# Shaping a nanobody against an RsbRD N-terminal domain

The target was a Desulfovibrionales protein containing the N-terminal domain of the RsbT co-antagonist RsbRD. Its binding site combined helices and loops, exposing both hydrophobic and polar side chains. All complexes described here were modeled, and all binding outcomes were predicted from them rather than measured.

Target sequence: MELQKFLTDNHHAICAQWAEAIIKTYPEEGAKFFSGSSNQFANPVGHTFRNNVERIYKILLSQADVAECSTDLDGILRIRAVQGFAPSVALSFLPALKEIVRRQLEKAYPAEQPDSMLYDWNTRVDRLTMLGFDLYMNCRELLWKQKANQLYSRTHKLLERANLLKDEEVAG

Starting nanobody sequence: EVQLVESGGGLVQAGESLRLSCAASGSISIFLFVGWYRQPPGKQREGVAAILLDGSLIYAESVKGRFAISKANAKNTVYLQMNSLRPEDTAVYYCKVIRGISDYWGQGTQVTVSS

The two are predicted to dock like this:
Amino acid sequence: MELQKFLTDNHHAICAQWAEAIIKTYPEEGAKFFSGSSNQFANPVGHTFRNNVERIYKILLSQADVAECSTDLDGILRIRAVQGFAPSVALSFLPALKEIVRRQLEKAYPAEQPDSMLYDWNTRVDRLTMLGFDLYMNCRELLWKQKANQLYSRTHKLLERANLLKDEEVAG
Amino acid sequence: EVQLVESGGGLVQAGESLRLSCAASGSISIFLFVGWYRQPPGKQREGVAAILLDGSLIYAESVKGRFAISKANAKNTVYLQMNSLRPEDTAVYYCKVIRGISDYWGQGTQVTVSS
């Protein structure tokens, strides 16, 4: 109960830091680009990161199954998969939530030991991370299949062109 | 490295419809963002409508219910259907995409709505 109220009252600070954990995985130029305006048309990718982590956080605070985060988490992870991040980097913001919350608790309650308060919360974040792994791998597999199909099609077209160039037409 | 070509602009009367097209030089299924912007005479460019990578649609409040954004992945083309046009919709309309961490813009197409 006390942890639940803390997480609710600190919603904005925690979600802002959580979105920044995603943005910090980009090179400096990309980080500046996504850290800019909150306007969705000016910064649609940054807006997606901020908006989706806020929706995921609300689900984590509820008694809902972590699987209900799938749509919002997929929205973030599709972006990261298309950008070609290694899985450990693309998913790193998920376990980062544990440290973000821990630091906020230590700041608010410096005399207390937060670890015992956070066991159930951290378990939910770990399950979210496992869901994220499944979602990310599905995104990467689809992209790999698309790349393989494109390569096959290009190679097939090149072989067809070579055959046309080697026909009697090429001799003329 | 992404080429965008807009078409479909023109002069129309208030209440009429126009359909804008934006043809891209690559697969639009991997763009993080495809969208339409407009710049009214003497004003700053503003967002109109967009499709995100996950298929989510966004619209400016001024065009909700009148404009519809869509795409045809097989044609690598993004569309903006503009219904019930008003004189204040007069602007140069631009297509924008995001791939990776870069923006790409089209040249713009003029839409003029007379009263």
């Amino acid at each position: 109960m006390e942890l639940q109220k803390f997480l609710t009252d600190n919603h904005h600070a925690i979600c802002a830091q959580w979105a920044e954990a995603i943005i910090k995985t980009y090179p400096e130029e990309g980080a500046k680009f996504f850290s800019g305006s909150s306007n969705q048309f000016a910064n649609p990718v940054g807006h997606t990161f901020r908006n989706n982590v806020e929706r995921i956080y609300k689900i984590l605070l509820s008694q809902a199954d972590v699987a209900e985060c799938s749509t919002d988490l997929d929205g973030i992870l599709r972006i990261r998969a298309v950008q070609g991040f290694a899985p450990s980097v693309a998913l790193s913001f998920l376990p980062a939530l544990k440290e973000i919350v821990r630091r906020q608790l230590e700041k608010a309650y410096p005399a207390e030991q937060p670890d015992s308060m956070l066991y159930d919360w951290n378990t939910r974040v770990d399950r979210l991370t496992m869901l994220g792994f499944d979602l990310y791998m599905n995104c990467r597999e689809l992209l790999w299949k698309q790349k393989a199909n494109q390569l096959y099609s290009r190679t097939h077209k090149l072989l067809e062109r070579a055959n046309l160039l080697k026909d009697e037409e090429v001799a003329g | 490295e992404v080429q965008l070509v807009e078409s479909g602009g023109g002069l129309v009367q208030a209440g009429e419809s126009l359909r804008l097209s934006c043809a891209a030089s690559g697969s639009i299924s991997i763009f993080l963002f495809v969208g339409w912007y407009r710049q009214p005479p003497g004003k700053q460019r503003e967002g109109v409508a967009a499709i995100l990578l996950d298929g989510s649609l966004i619209y400016a409040e001024s065009v909700k219910g009148r404009f519809a954004i869509s795409k045809a992945n097989a044609k690598n083309t993004v569309y903006l259907q503009m219904n019930s046009l008003r004189p204040e919709d007069t602007a140069v309309y631009y297509c924008k995409v995001i791939r990776g961490i870069s923006d790409y813009w089209g040249q713009g197409t003029q839409v003029t709505v007379s009263s």

Residues are numbered sequentially along each chain, not by an antibody convention. Each mutant was made from, and compared with, the baseline, meaning the best design up to that point.

## 1. G100V

The G100V mutation in CDR3 compromised predicted affinity and was discarded. The binder's Gly100 formed a hydrogen bond through its backbone to target Gln83, and valine preserved it, so the contacts did not explain the loss. Glycine tolerates backbone angles that β-branched valine resists, and the loop may have needed that freedom.

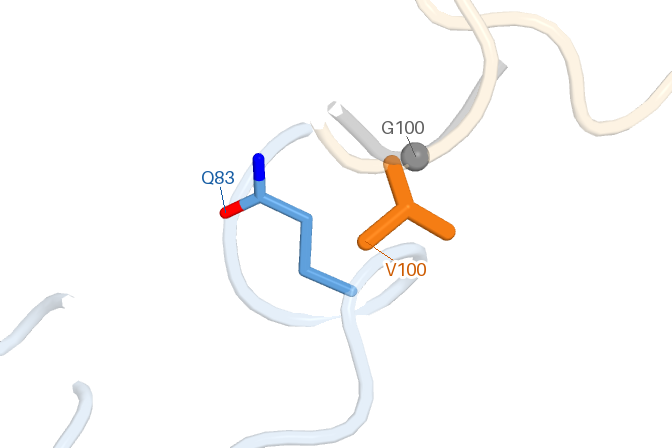
G100V near target Gln83, with the old side chain in gray, the new one in orange and target residues in blue. Only one of the repeated predictions is pictured each time, with dashes for its possible hydrogen bonds; the text goes by what most predictions agree on, which may be fewer bonds.

## 2. L52T

Modeling suggested that the binder retained its affinity upon L52T in CDR2. Leu52 had only grazed target Gln40, Pro44 and Thr48, and the smaller, polar threonine made no lasting contact. Elsewhere, binder Lys96 gained a hydrogen bond to the backbone of target Phe41. With no net benefit, the baseline stood.

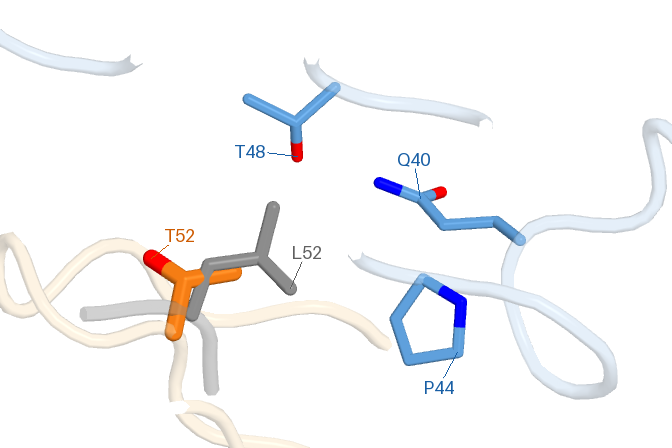
L52T alongside target Gln40, Pro44 and Thr48.

## 3. I101F

The I101F mutant was a keeper, predicted to bind better. Ile101 in CDR3 had rested against target Gly30 and Phe34. Phenylalanine gave up Gly30 in this model but kept Phe34 and reached Tyr26, Pro27, Gln83 and Phe85. The longer side chain probably helped by covering more of this ring-rich patch, and the mutant became the baseline.

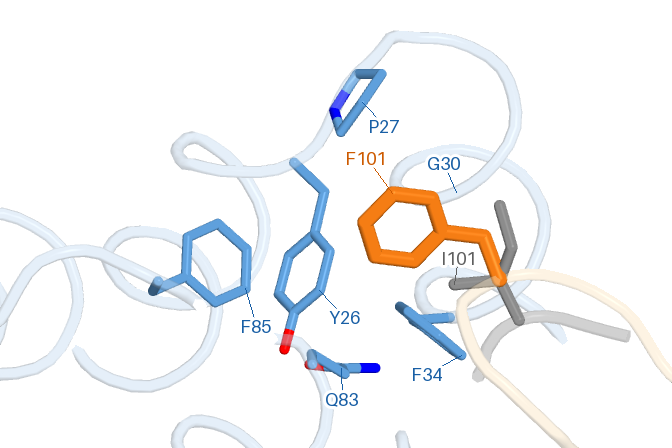
I101F with target Tyr26, Pro27, Gly30, Phe34, Gln83 and Phe85.

## 4. L32I

The computed effect of L32I in CDR1 was favorable, and it joined I101F in the baseline. Leu32 had contacted target Val45, Ile79, Val82 and Gln83; isoleucine kept all but Val45. Losing a contact does not itself explain a gain. Because these residues are isomers, the likely cause was shape, with branching nearer the backbone better suiting this largely aliphatic surface.

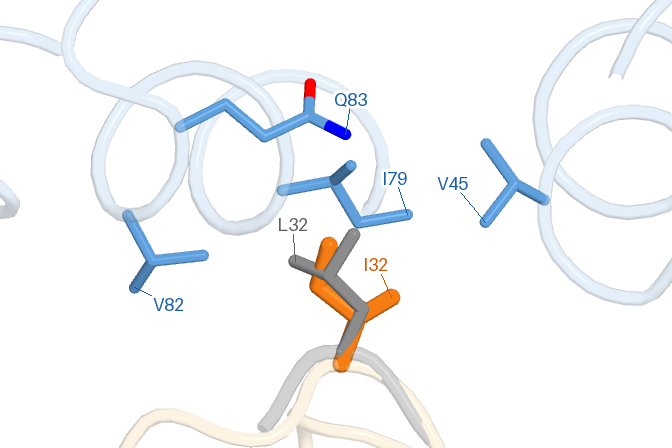
L32I among target Val45, Ile79, Val82 and Gln83.

## 5. A50W

A50W in CDR2 was predicted to render the binder far less potent and was rejected. Ala50 had made only glancing contact with target Phe41. With tryptophan, the complex could not be modeled reliably, so no new contacts could be assigned. Replacing a methyl group with a side chain bearing an indole ring plausibly demanded more room than was available.

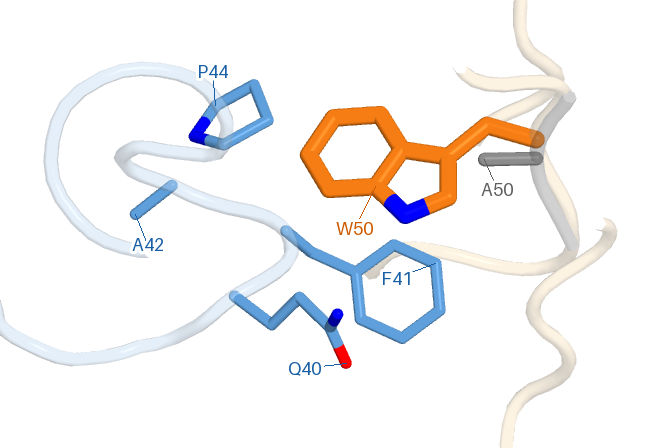
A50W near target Gln40, Phe41, Ala42 and Pro44.

## 6. F33W

The F33W mutation in CDR1 boosted predicted affinity and was carried forward. The binder's Phe33 had lain against target Pro44, whereas tryptophan also reached Gln40 and Phe41. Aromatic faces pair well with proline rings, and the broader indole apparently preserved that pairing while covering the neighboring target loop.

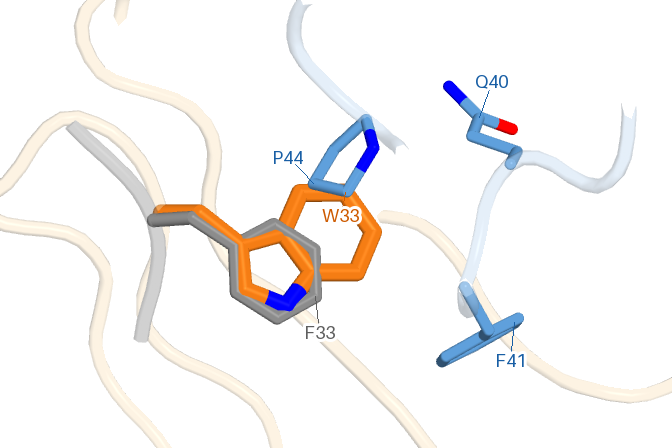
F33W beside target Gln40, Phe41 and Pro44.

## 7. I30V

Upon I30V in CDR1, modeled affinity stayed about the same, and the baseline was unchanged. Ile30 had leaned on target Val82, while the shorter valine merely brushed Val82 and Leu143. Loosening this hydrophobic contact cost little, suggesting that it was a minor contributor.

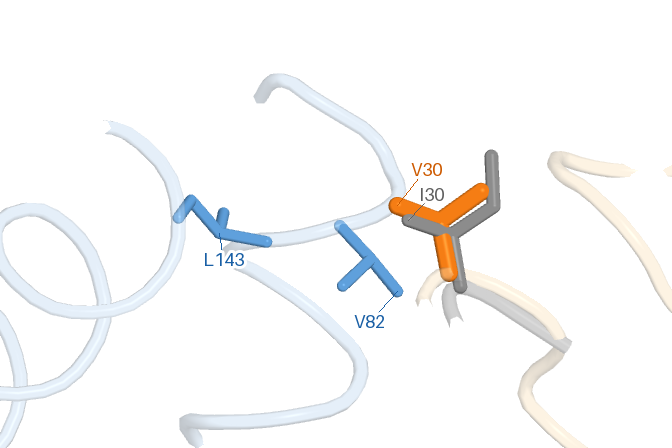
I30V with target Val82 and Leu143.

## 8. F101M

The F101M mutant brought neither gain nor loss in predicted binding, so phenylalanine stayed. In the current baseline, binder Phe101 touched target Tyr26, Pro27, Gly30, Gln83 and Phe85, and methionine kept all but Gly30. An aromatic ring therefore seemed dispensable. What both residues offered over the original isoleucine was greater hydrophobic reach.

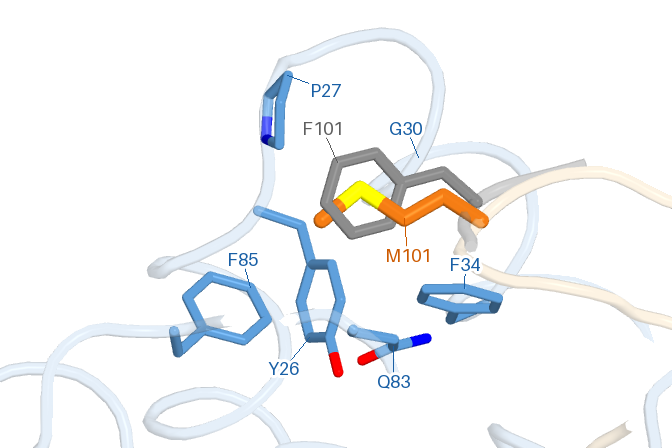
F101M with target Tyr26, Pro27, Gly30, Phe34, Gln83 and Phe85.

## 9. I58V

The computed effect of I58V in CDR2 was negligible, and isoleucine was retained. Both side chains sat against target Gln40 and Phe41. Valine is one carbon smaller, and that carbon apparently added little to the contact with this loop.

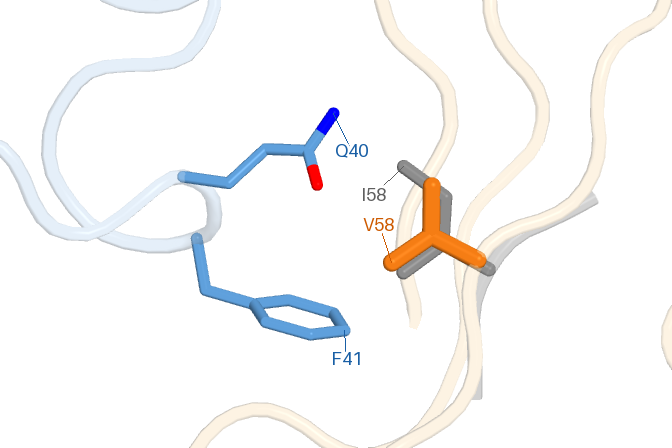
I58V next to target Gln40 and Phe41.

## 10. L53F

L53F in CDR2 left the binder less potent in the model and was set aside. Leu53 had contacted target Arg78 and Val82, as did phenylalanine, but binder Ile32 lost its own contact with Val82. Although an aromatic ring can stack favorably on arginine, its bulk here may have disturbed the fit of CDR1 against the same helix.

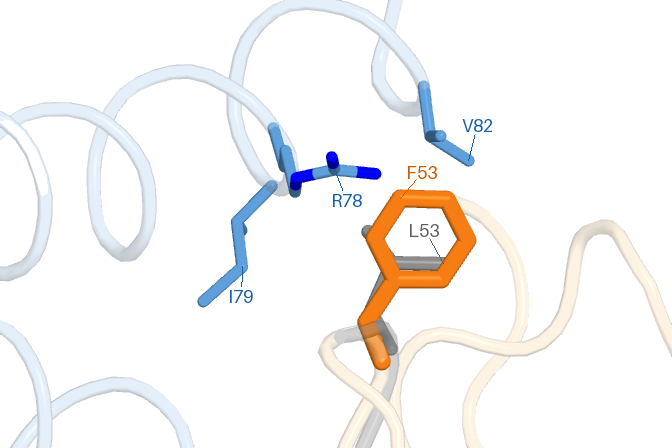
L53F beside target Arg78, Ile79 and Val82.

## 11. S102N

The S102N mutation in CDR3 spared predicted affinity without improving it and was not adopted. Binder Ser102 had skimmed target Phe33, and asparagine lightly touched both that residue and target Lys32. Neither polar side chain engaged the target firmly, consistent with a position at the rim of the interface.

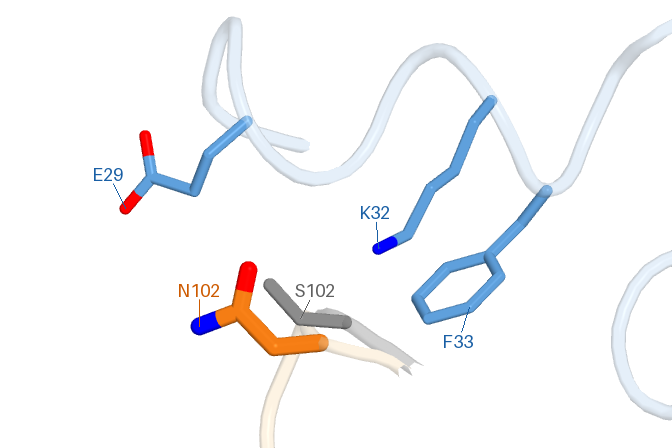
S102N near target Glu29, Lys32 and Phe33.

## 12. S29N

Modeling indicated essentially unchanged affinity upon S29N in CDR1, and serine was kept. Ser29 had a faint contact with target Gln146, while asparagine found no consistent partner. An amide can both donate and accept hydrogen bonds, but that capacity offers little when no target group is suitably placed.

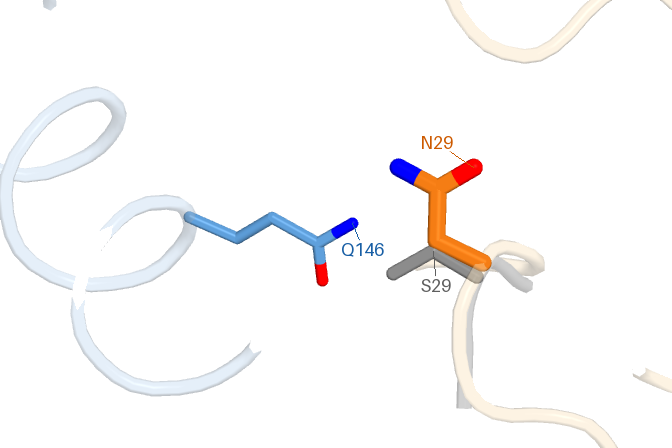
S29N with target Gln146.

## 13. I58L

The I58L mutant in CDR2 was predicted to bind no better and no worse, leaving the baseline in place. Leucine met target Gln40 and Phe41 just as isoleucine had. Together with I58V, this suggested that the spot accepted aliphatic side chains with little regard to branching, unlike binder position 32.

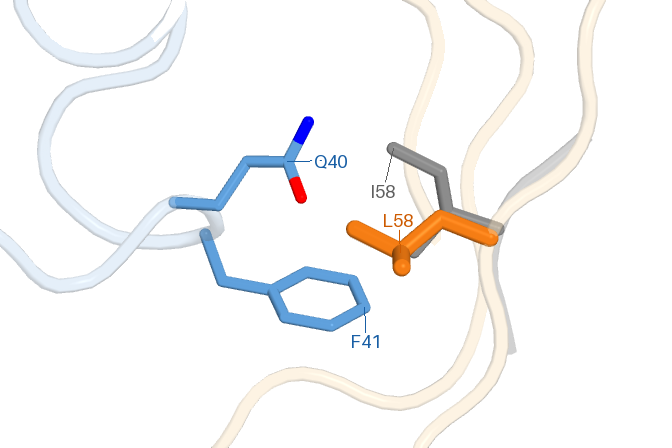
I58L next to target Gln40 and Phe41.

## 14. I32F

The computed effect of I32F in CDR1 was strongly unfavorable, and the mutation was dropped. Phenylalanine kept the contacts of Ile32 with target Ile79, Val82 and Gln83 and added Val45, but binder Leu53 lost touch with Val82. The ring probably crowded a surface shared by CDR1 and CDR2. Both leucine and phenylalanine reached Val45, yet each fared worse than isoleucine, so fit seemed to matter more than reach.

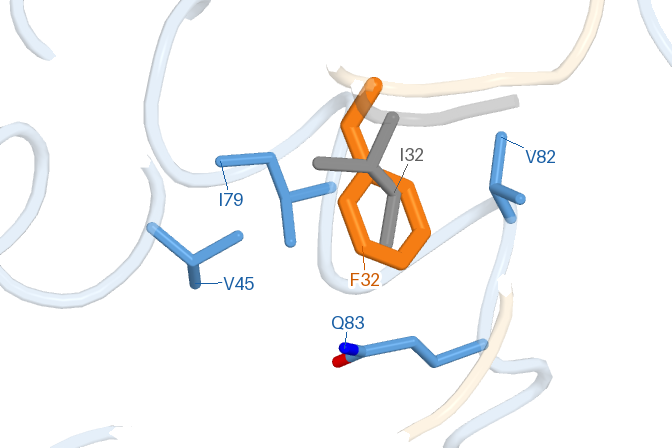
I32F among target Val45, Ile79, Val82 and Gln83.

## 15. A50I

A50I in CDR2 made the binder far less potent by prediction, and alanine remained. Where Ala50 had just grazed target Phe41, isoleucine pressed against Phe41 and Pro44, and binder Ala60 also met Phe41. However, binder Trp33 traded target Gln40 and Phe41 for Val45, and binder Ile98 lost target Pro44. The new contacts seemingly came at the expense of better ones. As with A50W, the result suggested that this position had to stay small.

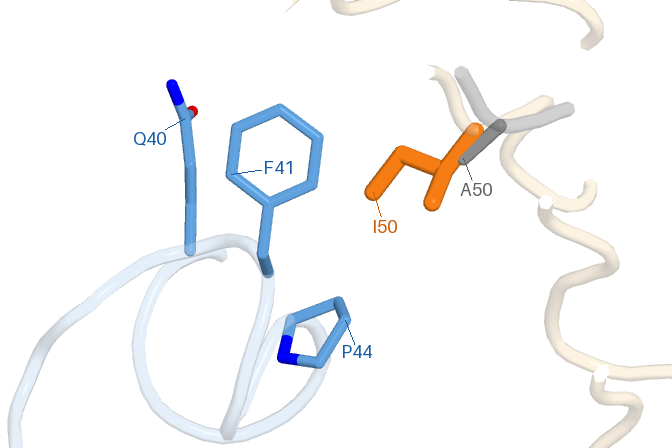
A50I with target Gln40, Phe41 and Pro44.

## What the target favors

The best design carried L32I/F33W/I101F. It was predicted to bind far better than the starting nanobody, with a confidently modeled interface.

Final sequence: EVQLVESGGGLVQAGESLRLSCAASGSISIFIWVGWYRQPPGKQREGVAAILLDGSLIYAESVKGRFAISKANAKNTVYLQMNSLRPEDTAVYYCKVIRGFSDYWGQGTQVTVSS

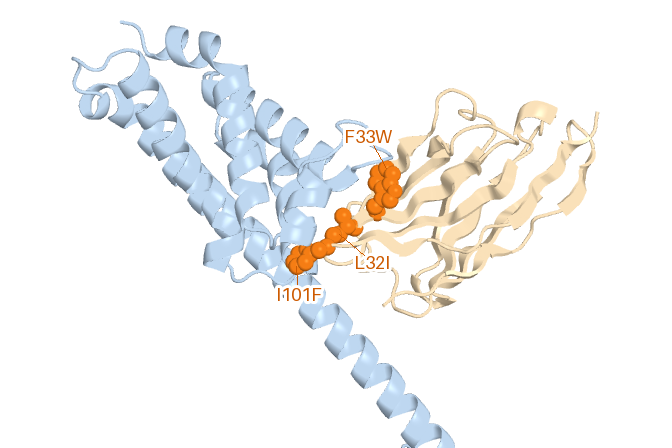
The final complex, with the target in pale blue, the binder in pale orange and the side chains that differ from the start as orange spheres.

The predictions favored hydrophobic side chains matched in size and shape to three target regions. On the helix bearing Arg78, Ile79, Val82 and Gln83, they preferred isoleucine at binder position 32 and leucine over phenylalanine at 53, with Ile30 and Asp54 making further contacts. Around target Gln40, Phe41 and Pro44, they favored a broad tryptophan at binder position 33, a small alanine at 50, and any of isoleucine, valine or leucine at 58. Binder Tyr37 and Ile98, neither of which was varied, also served this region, the former hydrogen bonding to the Phe41 backbone and the latter contacting target Phe33, Pro44 and Val45. The patch formed by target Tyr26, Pro27 and Phe85 suited a long hydrophobic residue at binder position 101, either phenylalanine or methionine, next to a glycine at 100 whose backbone bonded to target Gln83.

The substitutions tried at binder positions 29, 30, 52 and 102 made little predicted difference. What the models disfavored was added bulk at binder positions 32, 50, 53 and 100, even when it brought new contacts.